# Designing a minibinder for a STAS domain-containing protein

The target is a STAS domain-containing protein from Synechococcaceae.

Target sequence: MGRNDADASKKDGGSMRESHNSGISITKVQGILLVTMQPDLDSDQFRDLTTLLGEKVAKDRPKAVVLDFSTVQLLSHSEYERIYSMLLSLHLLGPQVAISNLCREVVLYLAESEAIHPEIRFFLGIEDAMQHFSAEGASSHGR

Starting binder sequence: NSNMTPEEKIKELERLGKKLKINLADIKALKKRLKKAKSDDEKDKTAYALINTKGEAVQTIQQMIEVAQ

All structures and binding outcomes described here are computed predictions, not measurements.

1. Problem: How does the starting binder, our first template, respond to L34I+N52L? Solution: The pair ranks far lower and yields no reliable pose. In the template, L34 on helix 1 only grazes the target, while N52 on helix 2 packs against target F122 and hydrogen-bonds to its backbone. A leucine side chain cannot make that bond, a plausible cost, though the two substitutions are not separated.

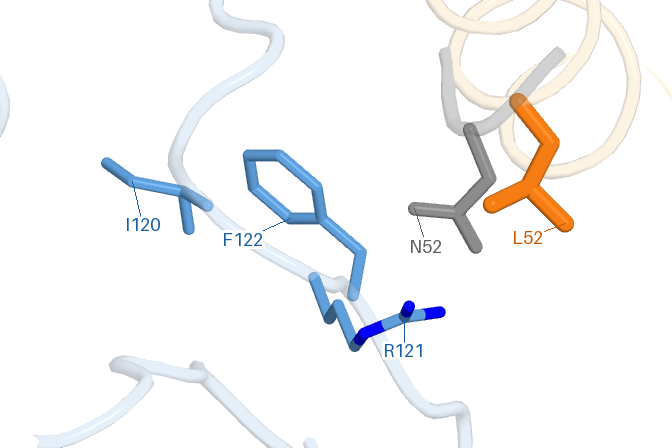
N52L beside target I120, R121 and F122, with the old side chain gray, the new one orange and target residues blue. Throughout, dashed lines are the polar contacts of just the one model drawn; the description keeps to bonds found in a majority of the models.

2. Problem: What does D40R+A47E do on helix 2? Solution: It is predicted to destabilize the complex. Binder D40 forms a salt bridge with target R104, whereas R40 puts two positive charges close together. E47 makes its own bridge to R104, but apparently too little is gained to offset the rearrangement.

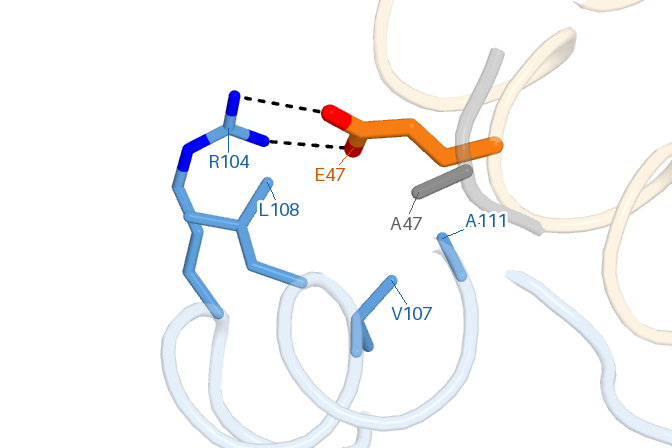
A47E with target R104, V107, L108 and A111.

3. Problem: Is there room for G55W on helix 2? Solution: The variant is far inferior by the score, and the model cannot place it with confidence. Binder G55 lies just within reach of target I116 and P118. Glycine may let the helix approach this loop more closely than a bulky indole ring allows.

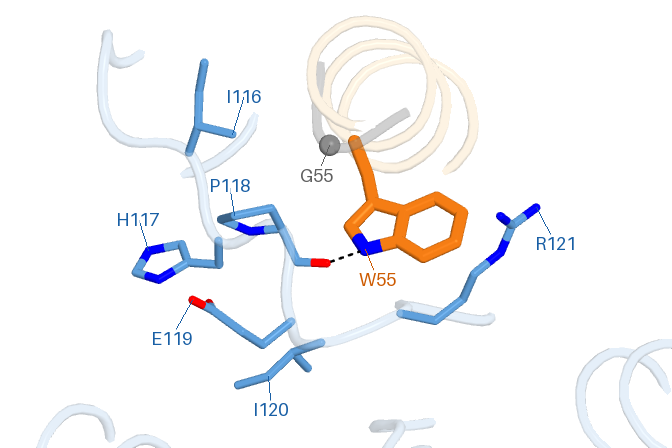
G55W against the target stretch from I116 to R121.

4. Problem: What about tryptophan one turn further along, as Q59W? Solution: The ranking hardly moves, and the template stays. Binder Q59 packs against target P118 and hydrogen-bonds to its backbone, while W59 rests on target R143 instead. One contact may simply compensate for the other.

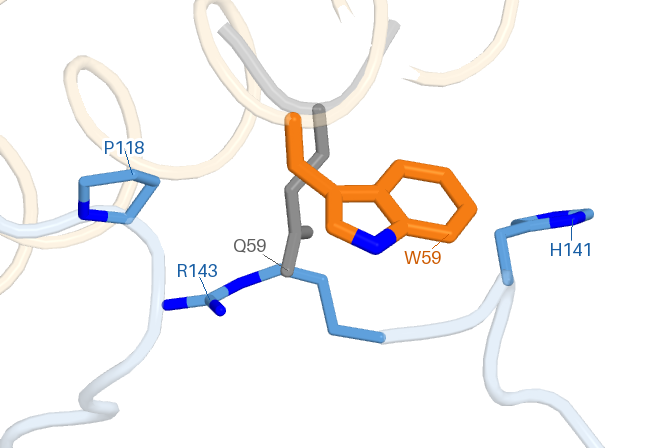
Q59W with target P118, H141 and R143.

5. Problem: How does the middle of helix 2 take Y48W+I51L? Solution: A large destabilization is predicted, with no dependable pose. Binder Y48 hydrogen-bonds to the backbone of target L102 and lies against V107, F122, F123 and L124. Binder I51 meets target V107, L110, A111 and F122. Both replacements remain hydrophobic, so shape or the missing hydroxyl may matter, but neither can be blamed alone.

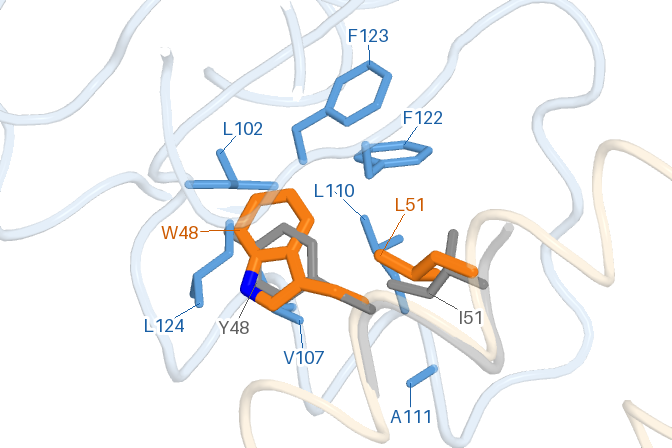
Y48W+I51L among target L102, V107, L110, A111 and F122 to L124.

6. Problem: What happens with Y48S alone? Solution: It ranks lower than the template. Serine has a hydroxyl too, but on a much shorter side chain. It loses the bond to target L102 and only brushes V107, F122 and L124. The tyrosine ring probably both covers this hydrophobic patch and carries the hydroxyl to its partner.

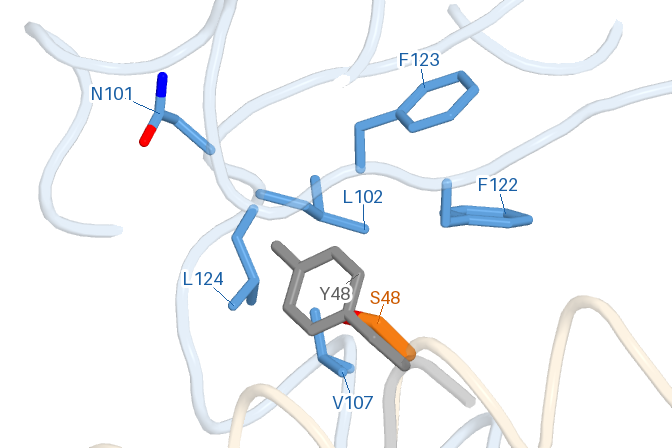
Y48S with target N101, L102, V107 and F122 to L124.

7. Problem: What does L34Y do on helix 1? Solution: It is predicted to stabilize the complex and becomes the new template. Leucine makes only glancing contact with target L108, A111 and E112. Tyrosine packs against all three and hydrogen-bonds to E112. A long aromatic side chain with a polar tip seems well matched to a helix face that is partly hydrophobic and partly acidic.

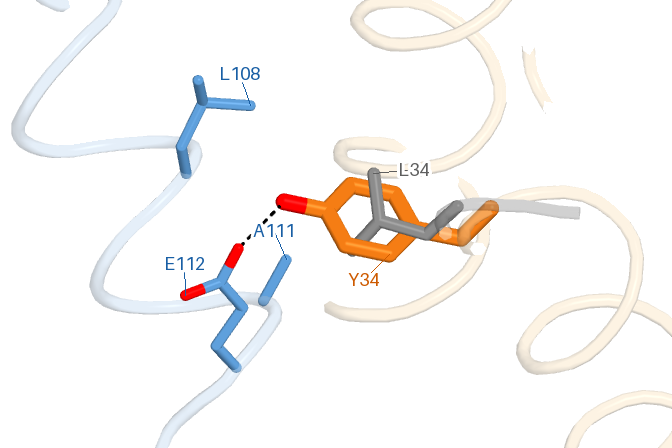
L34Y facing target L108, A111 and E112.

8. Problem: Does E66D, near the end of helix 2, matter? Solution: The variant is about level with the template and is not kept. Neither residue makes lasting contact with the target, so shortening the side chain while keeping its charge leaves little to change at the interface.

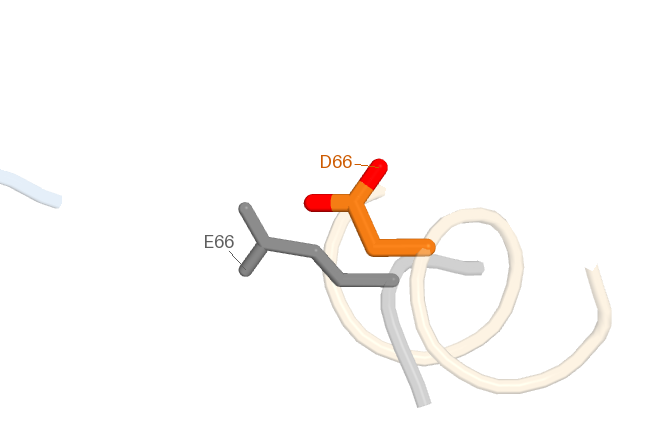
E66D, with no target residue near enough to be drawn.

9. Problem: How does N52T+K54F fare on helix 2? Solution: It is inferior by the score. T52 loses the backbone hydrogen bond to target F122. F54 packs against target A111 and I116 but gives up lysine's bonds to the backbones of A111 and S113. Binder Y34 also loses its hold on target A111 and E112, and binder K43 nears the like-charged target R104. Any of these could contribute.

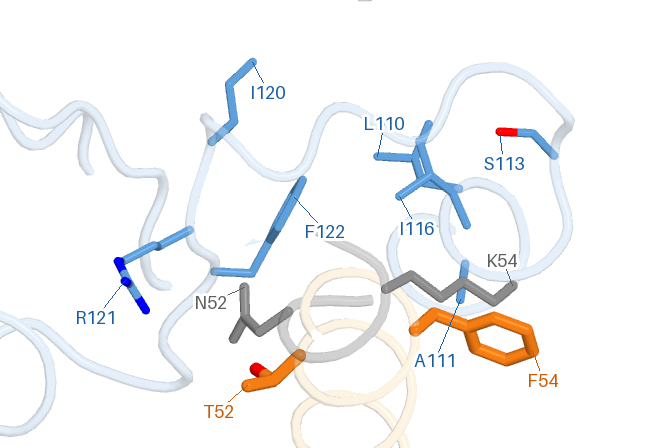
N52T+K54F with target L110, A111, S113, I116 and I120 to F122.

10. Problem: What if the amide at position 52 is lengthened by N52Q? Solution: The design ranks far lower. Glutamine still hydrogen-bonds to the backbone of target F122, but no longer packs against R121 or F122. The bond alone evidently is not enough, and asparagine's shorter reach may allow bonding and close packing at once.

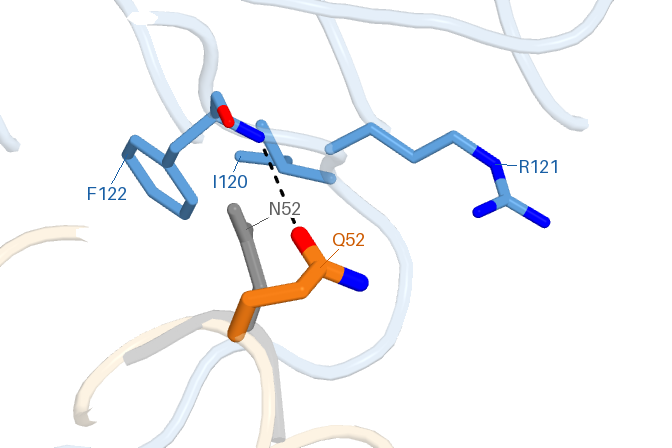
N52Q beside target I120, R121 and F122.

11. Problem: What comes of Y34L+K45A, one substitution on each helix? Solution: The prediction is a less stable complex. Restoring leucine removes the hydrogen bond to target E112 and most of the packing on that helix, while A45 loses lysine's faint contact with target L124. Step 7 makes the missing tyrosine the likelier cause, though K45A may contribute.

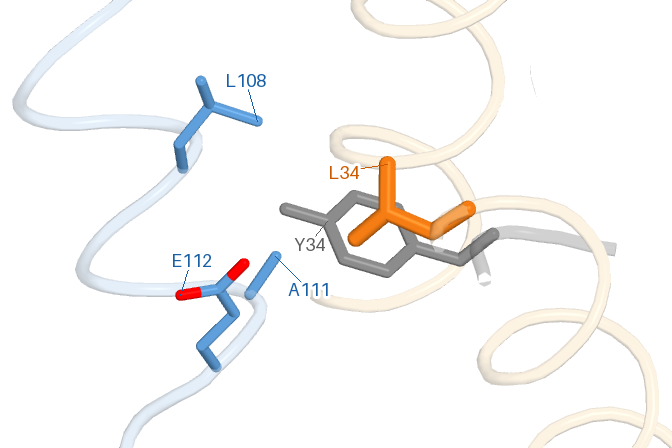
Y34L facing target L108, A111 and E112.

12. Problem: And K45A+Y48F? Solution: This pair also ranks lower. Binder F48 stays against target F122, F123 and L124, but it has no hydroxyl for the L102 backbone, and both it and binder I51 lose contact with target V107. This suggests that the ring does only part of tyrosine's job, although K45A again prevents a clean comparison.

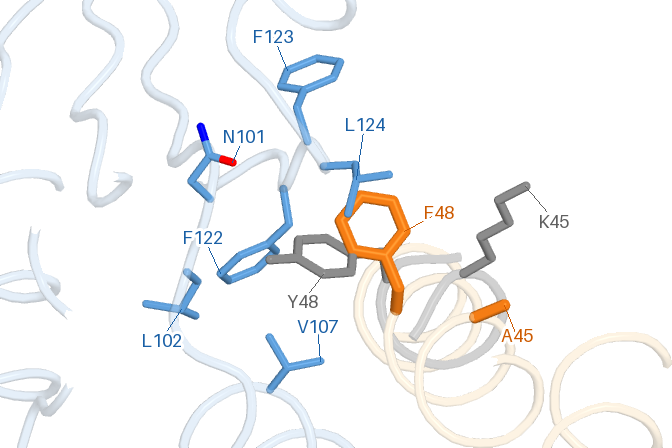
K45A+Y48F with target N101, L102, V107 and F122 to L124.

13. Problem: What happens when D44I+K54L replaces two charges on helix 2? Solution: The pair is superior by the score and joins Y34 in the template. I44 loses the salt bridge to target R104 but still packs against it. L54 trades lysine's backbone hydrogen bonds and I116 contact for packing on target E114, and binder K31 gains a salt bridge to E114. That bridge may help outweigh the losses, which include some packing by binder L50 and I51. Neither substitution can take sole credit.

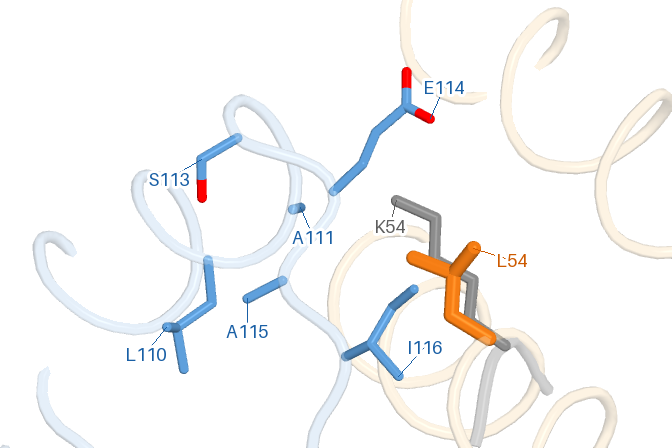
K54L with target L110, A111 and S113 to I116.

14. Problem: How does helix 2 respond to I51D+E56D? Solution: The variant ranks far lower, and its placement is unreliable. Binder I51 sits against target L110, A111 and F122, where burying a charge would probably be costly. Binder E56 forms a salt bridge with target R121, which the shorter aspartate might not reach. Either change could be responsible.

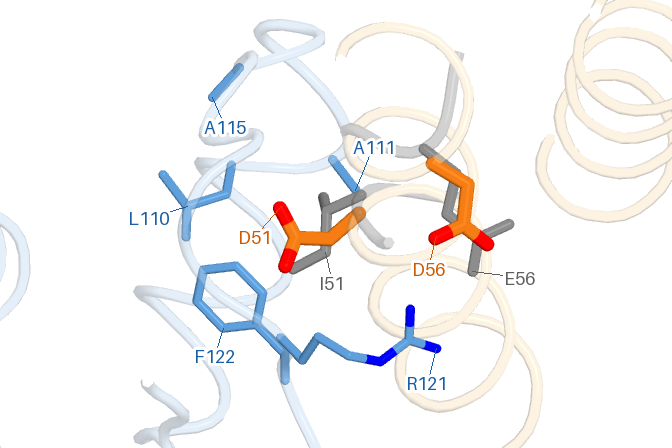
I51D+E56D laid onto the template's pose, with target L110, A111, A115, R121 and F122.

15. Problem: What does a different aromatic, Q59Y, do at position 59? Solution: Predicted stability is essentially unchanged, so glutamine remains. Tyrosine loses the backbone hydrogen bond and only skims target P118. Together with step 4, this suggests that glutamine's contacts here are dispensable.

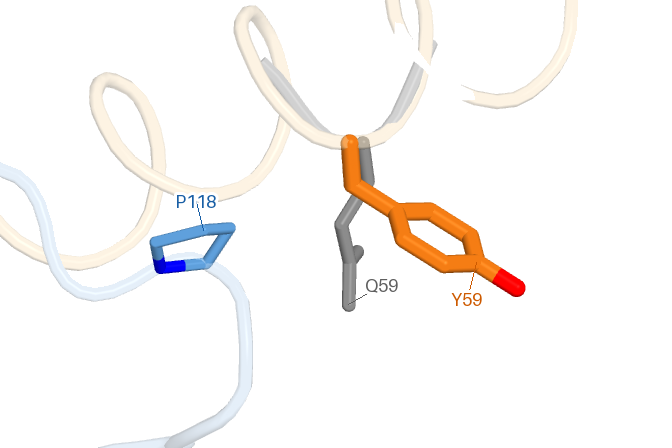
Q59Y next to target P118.

16. Problem: What is the effect of A47W on helix 2? Solution: It is predicted to destabilize the complex greatly. Alanine has little contact with the target, while tryptophan packs against V107, L110, A111 and F122. However, binder K31 loses its bridge to target E114, and binder Y34 leaves target L108. The ring may act as a wedge, making local contacts while displacing helix 1.

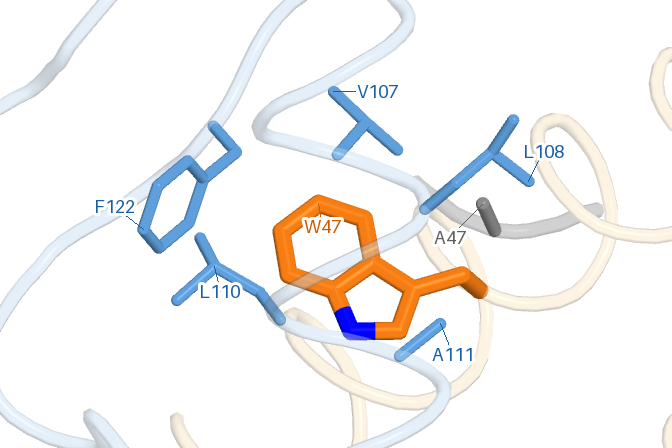
A47W among target V107, L108, L110, A111 and F122.

17. Problem: How does a ring at position 52, N52F, compare with the amide? Solution: It is far inferior by the score. Phenylalanine packs against target F123 but gives up both the hydrogen bond and the packing with F122, and binder Q59 stops packing on target P118. As in step 10, the site appears to favor a compact amide.

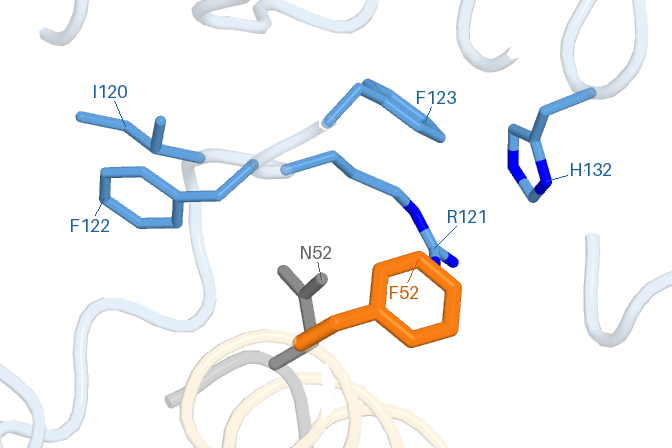
N52F with target I120 to F123 and H132.

The best design overall is the template from step 13. It carries L34Y+D44I+K54L, ranks far higher than the starting binder and has a confidently predicted interface.

Final binder sequence: NSNMTPEEKIKELERLGKKLKINLADIKALKKRYKKAKSDDEKIKTAYALINTLGEAVQTIQQMIEVAQ

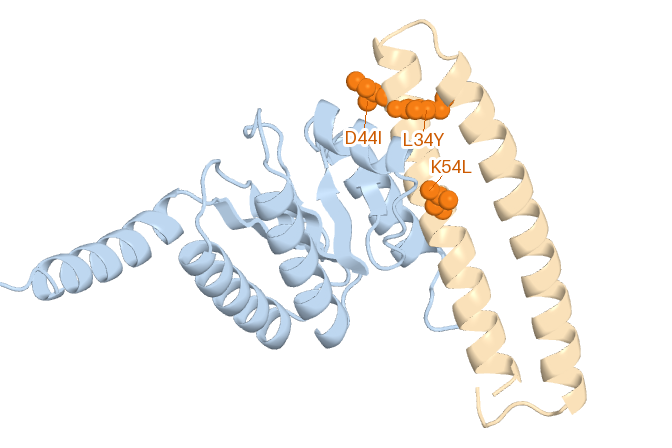
The whole final complex, with the target pale blue, the binder pale orange and side chains that differ from the start as orange spheres.

The predictions favor a core of three binder residues around target F122. Position 48 suits tyrosine, which covers the hydrophobic patch and bonds to the target L102 backbone. Position 51 fits isoleucine against target L110, A111 and F122, though its replacements appear only in pairs. Position 52 suits asparagine, which both packs against F122 and bonds to its backbone.

Around this core, the favored design has Y34 on the target helix at L108, A111 and E112, with hydrophobic I44 and L54 supported as a pair. Its salt bridges join binder K31 to target E114, binder D40 to target R104 and binder E56 to target R121. Binder V58 packs against target I116 and P118, while positions 59 and 66 tolerate the changes tried.

The predictions argue against bulk at binder positions 47 and 55 and against replacing Y48 or N52. More tentatively, they disfavor a charge at position 51 or a positive side chain close to target R104.